Scientist: How does a small protein cover exposed aromatic and aliphatic side chains while also suiting the charged residues around them? That is the problem at this largely helical site on Cmr5, a CRISPR type III-B/RAMP module-associated protein from Bacillota.

The target sequence is: MKQVCEKENNKTKTEYRALVRSLPSMIQTNGFAAVIAFLYAKRLKNTPHQKVYQTIFDWLKQQGILNSSDKEFIEAVTKQNRDGYKRMTWETMSLLDWLKRFAEGMIEVEPIKRQEAE

The starting minibinder, 75 residues long, is: QDFEDNPLSYFVAMTLLRNGPRADIAFLQREFPGASREELREAARVIREILRRYRAREGPDPDADELIAILRRQI

Predicted complex (target, then binder):
Amino acid sequence: MKQVCEKENNKTKTEYRALVRSLPSMIQTNGFAAVIAFLYAKRLKNTPHQKVYQTIFDWLKQQGILNSSDKEFIEAVTKQNRDGYKRMTWETMSLLDWLKRFAEGMIEVEPIKRQEAE
Amino acid sequence: QDFEDNPLSYFVAMTLLRNGPRADIAFLQREFPGASREELREAARVIREILRRYRAREGPDPDADELIAILRRQI
């Protein structure tokens, strides 16, 4: 009942944590645009990739780096000049630094093997 | 699901940290005009709980401690 829902909820949060912890090094190695394209390619409803993709897009709009009227994140990225690209990269690295902390704190119980067979 | 149901919490946390002592509830309403006072207070509660668990696992973190201090002044 509640334990089953909490276990599945922690699994989703653990997957989110793994993703947000991996993204900064991917940006440093492959570049910001490549990482956004990676998230786009893997995005499905309720996946951590879609959630992070949308979170970054919304944050860049909130900061005024992207236009609040932009509908397509990939297209908005390609429209940016060199300064805009640097700003997007810096803001996203800063956001990911905090998303790591939040992802850790959102997990109520460390994911461990437990006997849930009842 | 905190992050899935309330992305406002992440944005509020980032905004508070950047604006420090100036970031009261009225400031947050200007930065997030689509959010009610109640939604902003709930976001603050969520951030505090998340940081409590984070600190319990990872230990002291000066940036997290600063954010907690800011949140206390807004409650």
């Amino acid at each position: 009942m509640k334990q089953v829902c909490e276990k599945e909820n922690n699994k989703t949060k653990t997957e989110y944590r793994a993703l947000v912890r991996s993204l900064p090094s991917m940006i440093q190695t492959n570049g910001f645009a490549a990482v956004i394209a990676f998230l786009y390619a893997k995005r499905l409803k309720n996946t951590p990739h879609q959630k992070v993709y949308q979170t970054i897009f919304d944050w860049l709009k909130q900061q005024g780096i992207l236009n609040s009227s932009d509908k397509e994140f990939i297209e908005a990225v390609t429209k940016q000049n060199r300064d805009g690209y640097k700003r997007m990269t810096w803001e996203t690295m800063s956001l990911l630094d905090w998303l790591k902390r939040f992802a850790e704190g959102m997990i109520e119980v460390e994911p461990i093997k437990r006997q849930e067979a009842e | 699901q905190d992050f899935e149901d309330n992305p406002l919490s992440y944005f509020v946390a980032m905004t508070l940290l950047r604006n420090g002592p100036r970031a009261d509830i009225a400031f947050l309403q200007r930065e997030f005009p689509g959010a009610s006072r109640e939604e902003l207070r709930e976001a603050a509660r969520v951030i505090r709980e998340i940081l409590r668990r984070y600190r319990a696992r990872e230990g002291p973190d000066p940036d997290a401690d600063e954010l907690i201090a800011i949140l206390r002044r807004q409650i």

Colleague: Every structure and binding effect here is inferred by computation, not measured. The binder lays its first helix across the target's W59, L95, W98, L99 and F102, while its third helix meets the stretch from R101 to E108. Each variant is built on and compared with the reference, the best design so far.

Scientist: What happens with E4->Y, I50->M and E58->Q in the binder?

Colleague: E4, in the opening loop, forms a salt bridge with target K51. In helix 3, I50 rests against target F102, G105 and M106, and E58 lies near the similarly charged E104. Computed binding is about level, so the reference stays. Y4 reaches target T12, K13, Y16, K51 and M106, M50 leaves F102, and Q58 touches E104. Binder R57 loses its salt bridge to E104, so gains and losses may cancel.

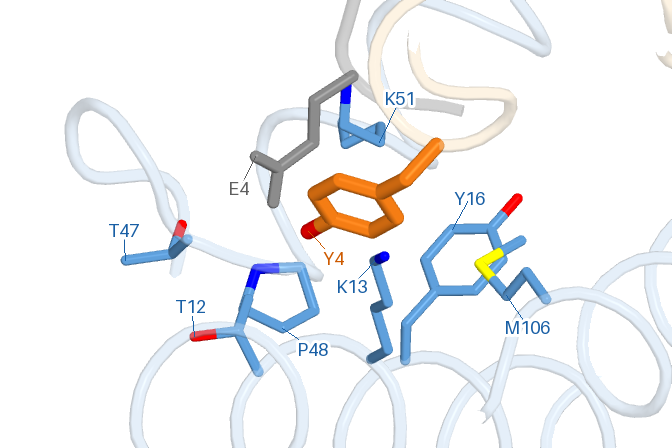
E4->Y near target T12, K13, Y16, K51 and M106, with the old side chain gray, the new one orange and target residues blue. Dashes in these pictures mark polar contacts in a single prediction; the discussion ignores those that don't recur across predictions.

Scientist: And E31->H, I50->Q and E58->L?

Colleague: E31, in helix 2, has a backbone hydrogen bond with target Q62; I50 and E58 sit as just described. The predicted effect is strongly negative. No reliable pose emerges, so contacts cannot tell us which mutation is responsible.

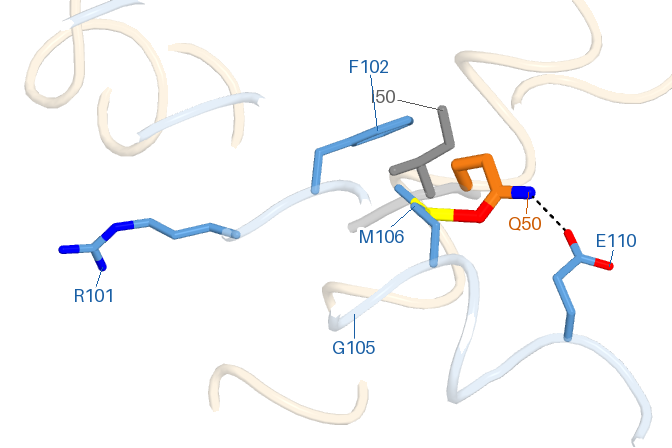
I50->Q beside target R101, F102, G105 and M106.

Scientist: What about L17->Y, A56->R and E58->K?

Colleague: L17, in helix 1, touches target W98, A56 in helix 3 has no lasting contact, and E58 faces target E104. Computed binding goes up, and this variant becomes the reference. Y17 stays on W98, R56 finds no steady partner, and K58 lies against E104, though near the target's positive R21. Binder D61 also settles against target R101. Relieving repulsion between two acids may help, as may aromatic contact with W98, but neither is isolated.

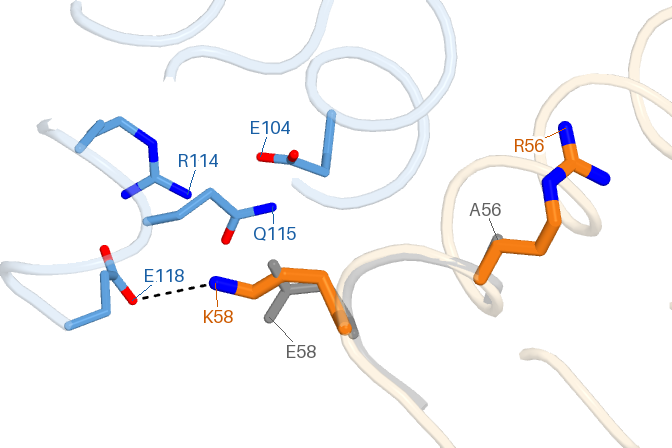
E58->K and A56->R with target E104, R114, Q115 and E118.

Scientist: How does Y10->V fare on its own?

Colleague: Y10, in helix 1, contacts target T55, L99 and F102. The predicted effect is positive, and V10 joins the reference. Valine meets target W98, L99 and F102, while binder F3 gains target Y16, L99 and A103, and binder L51 leaves F102. The smaller side chain probably keeps this patch hydrophobic while making room for F3.

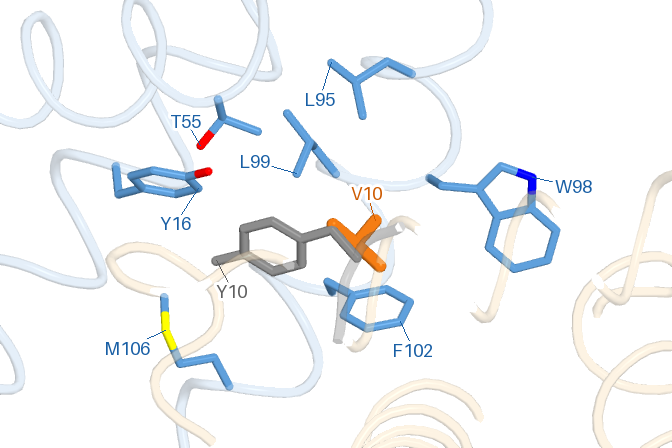
Y10->V among target T55, W98, L99 and F102.

Scientist: Suppose we combine F11->G, M14->L and A64->R.

Colleague: In helix 1, F11 covers target T55, D58, W59 and L95, and M14 lies against W59, S94, L95 and W98. A64, in helix 4, only grazes W98. Computed binding goes down sharply, with no dependable pose. Glycine removes a ring and favors helices poorly, and leucine lacks methionine's flexible reach, but the blame cannot be divided among the three.

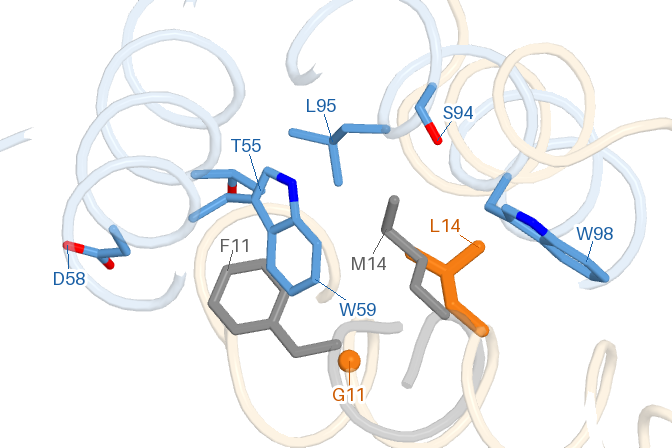
M14->L and F11->G, overlaid on the reference pose, with target T55, W59, L95 and W98.

Scientist: What does I50->Q do alone?

Colleague: I50 now touches target F102 and G105. Computed binding hardly moves, and the reference stands. Q50 keeps F102, while binder E4 loses target M106. This position seems to tolerate a polar residue, suggesting that the earlier drop involves E31->H, E58->L or the combination, although the background differs.

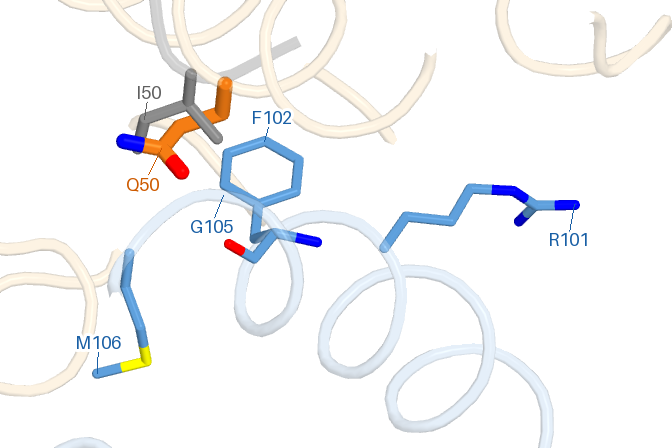
I50->Q with target R101, F102, G105 and M106.

Scientist: And E4->D with F11->L and L51->E?

Colleague: E4 touches target Y16 and M106 and pairs with K51, F11 covers the patch around target W59, and L51 in helix 3 contacts target W98. There is a large negative predicted effect, and the binder cannot be placed with confidence. Losing the ring or putting a carboxylate beside tryptophan could be costly, and the shorter acid might also contribute.

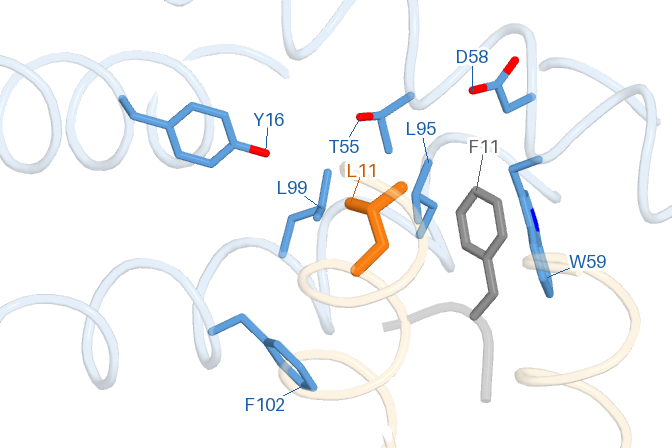
F11->L, overlaid on the reference pose, near target T55, D58, W59 and L95.

Scientist: What follows from E4->M, S9->I and M14->L?

Colleague: E4 has that bridge to target K51, S9 in helix 1 brushes target F102, and M14 reaches target W59 and W98. Computed binding goes far down, leaving no trustworthy pose. Both variants containing M14->L fare badly, which casts suspicion on it without isolating it.

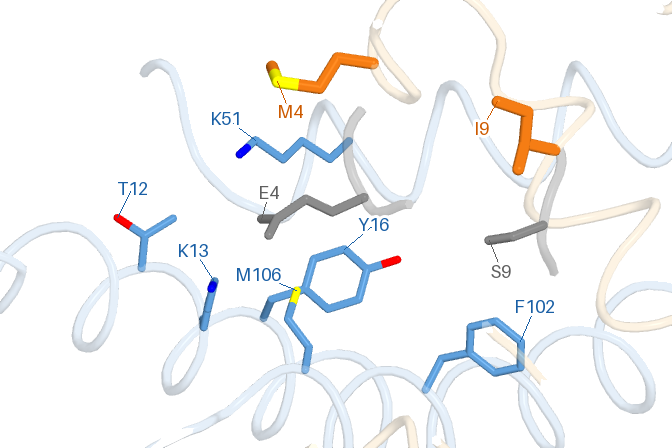
E4->M and S9->I, overlaid on the reference pose, with target Y16, K51, F102 and M106.

Scientist: How about just F32->Q?

Colleague: F32, in the loop after helix 2, leans on target Q62. The predicted effect is heavily negative. Q32 scarcely reaches Q62 and the pose shifts: binder F3 loses target Y16 and A103, and binder E4 loses its salt bridge. The ring may brace the binder's orientation or its own fold, doing more than its modest contact suggests.

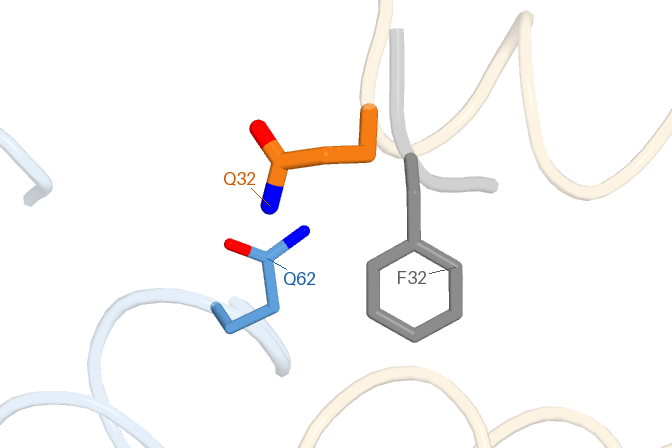
F32->Q beside target Q62.

Scientist: What of Y17->H, K58->V and D63->E?

Colleague: Y17 contacts target W98, K58 contacts target E104, and D63 in helix 4 touches W98 while pairing with target R101. Computed binding is essentially unchanged, so these are not kept. All three replacements preserve those contacts, and binder E4 gains a salt bridge to target K13. Position 58 apparently need not be positive.

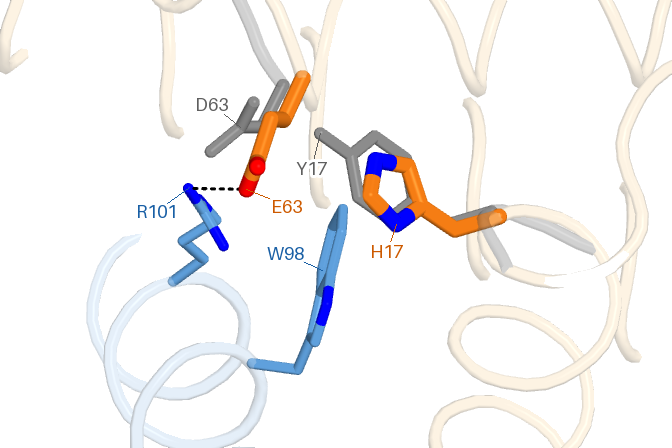
D63->E and Y17->H with target W98 and R101.

Scientist: And M14->I, R57->L and L67->Y together?

Colleague: M14 sits in the hydrophobic patch, and L67 in helix 4 touches target W98. R57, in helix 3, forms a salt bridge with target E104 and hydrogen bonds to the backbone of E104 and I107. Computed binding goes down steeply. The pose moves, none of the new residues holds a steady contact, and binder R53 loses its hydrogen bond to target G105. Leucine cannot replace arginine's polar bonds, and isoleucine's branching may fit poorly, but their shares are unknown.

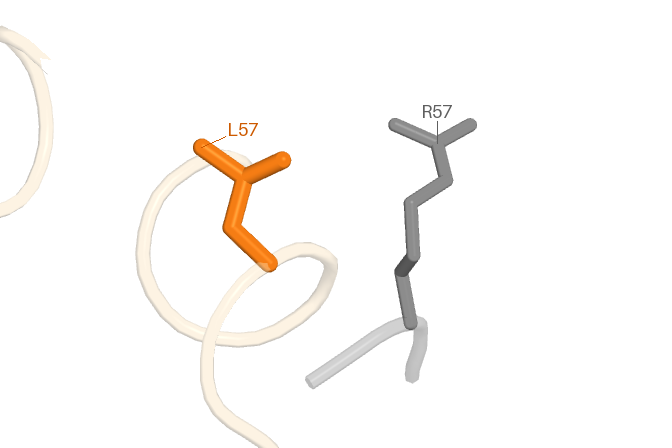
R57->L, with the old binder overlaid on the new pose and no target residue close enough to draw.

Scientist: What happens with S9->F, R57->S and L67->W?

Colleague: S9 skims target F102, R57 holds target E104 and I107, and L67 meets target W98. The predicted effect is negative and large. F9 still only skims F102 and W67 stays on W98, but S57 hardly reaches E104, and binder R53 again loses its backbone bond. Losing that polar network is a plausible cause, though the two bulky additions may matter.

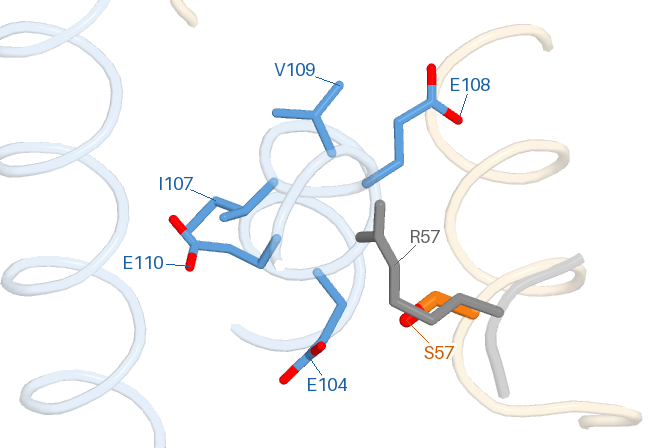
R57->S near target E104, I107 and E108.

Scientist: Does E4->L alone change anything?

Colleague: E4 lies against target Y16, K51 and M106, pairing its charge with the lysine. The predicted effect is neutral, and the reference is retained. L4 touches the same residues without a salt bridge, so that charge pair looks dispensable.

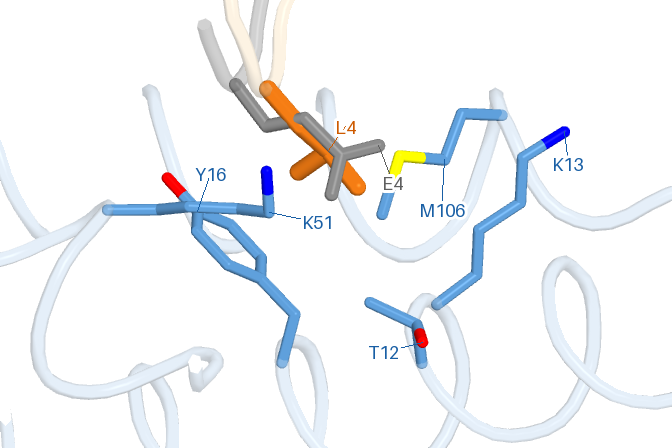
E4->L among target Y16, K51 and M106.

Scientist: What about A13->R?

Colleague: A13, in helix 1, sets its methyl group against target F102. Computed binding goes down greatly, and no convincing pose remains. A long, charged side chain probably cannot fit this close hydrophobic contact.

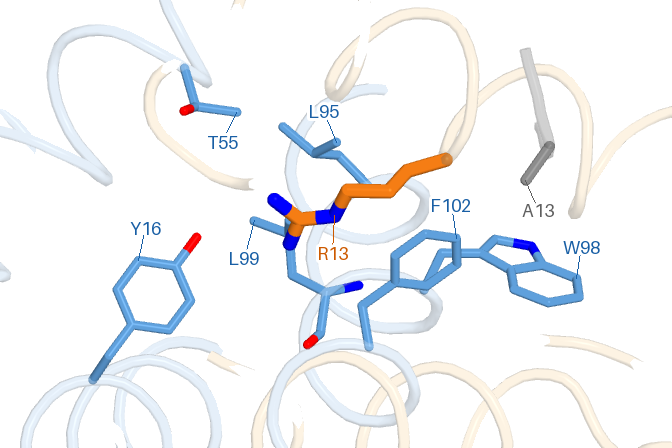
A13->R, overlaid on the reference pose, with target W98, L99 and F102.

Scientist: And A13->L, at that same contact with target F102?

Colleague: Here too the predicted effect is strongly negative. L13 touches target W98 as well as F102, but binder F3 loses target Y16 and A103, and binder P7 loses target T55. Since charged and hydrophobic replacements both suffer, size is the likely problem: extra bulk may lever neighboring residues away.

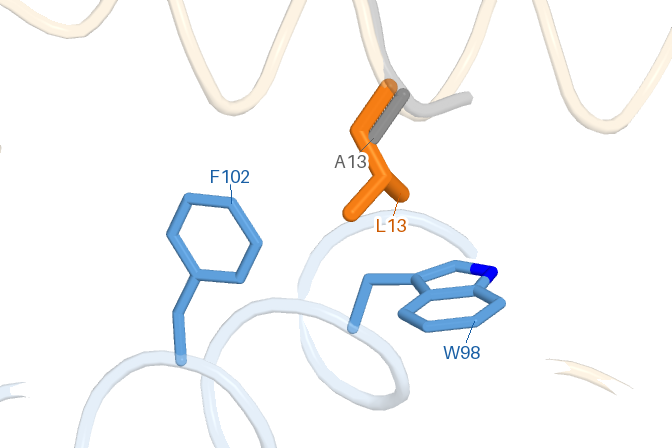
A13->L against target W98 and F102.

Scientist: What does Q1->M do?

Colleague: Q1, at the binder's amino terminus, has no persistent target contact. Computed binding stays about the same, and the mutation is not kept. M1 finds no partner either, which probably explains the indifference. Binder D5 gains contact with target K51 as E4 loses its bridge there.

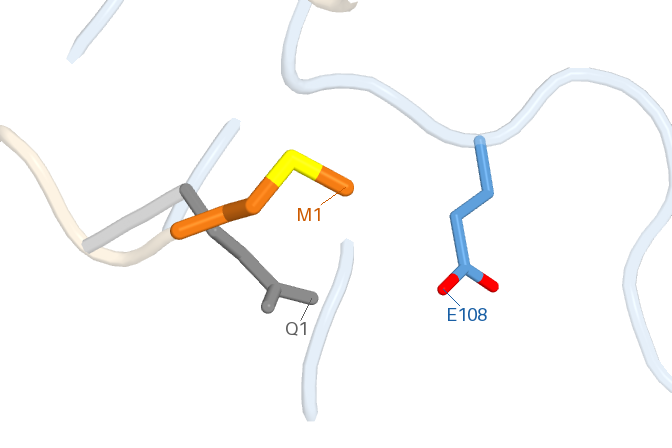
Q1->M with target E108.

Scientist: Which design is best overall?

Colleague: The one carrying Y10->V, L17->Y, A56->R and E58->K. Its computed binding is far above that of the start, and its interface is predicted with confidence.

Its sequence is: QDFEDNPLSVFVAMTLYRNGPRADIAFLQREFPGASREELREAARVIREILRRYRRRKGPDPDADELIAILRRQI

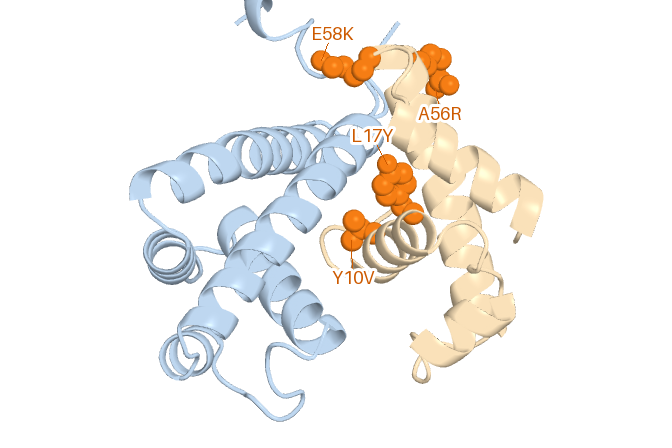
The final complex, with the target pale blue, the binder pale orange and side chains that differ from the start as orange spheres.

Scientist: So what does this target want from a binder?

Colleague: The predictions favor a closely fitted hydrophobic helix over target W59, L95, W98, L99 and F102. On the binder, that means compact valine at 10, tiny alanine at 13 and room for the F3 ring. F11 and M14 appear worth preserving, though the evidence comes from combined mutations, and position 32 favors phenylalanine over glutamine beside target Q62.

Around that core, the favored design uses R53 and R57 to bond to the target backbone near G105, and acids at 61 and 63 to pair with target R101. A nonacidic residue at 58 plausibly suits target E104, while binder positions 1, 4 and 50 tolerate some change. The predictions argue most directly against enlarging A13 or trading the F32 ring for glutamine, and more tentatively against shrinking F11, branching M14 or removing R57.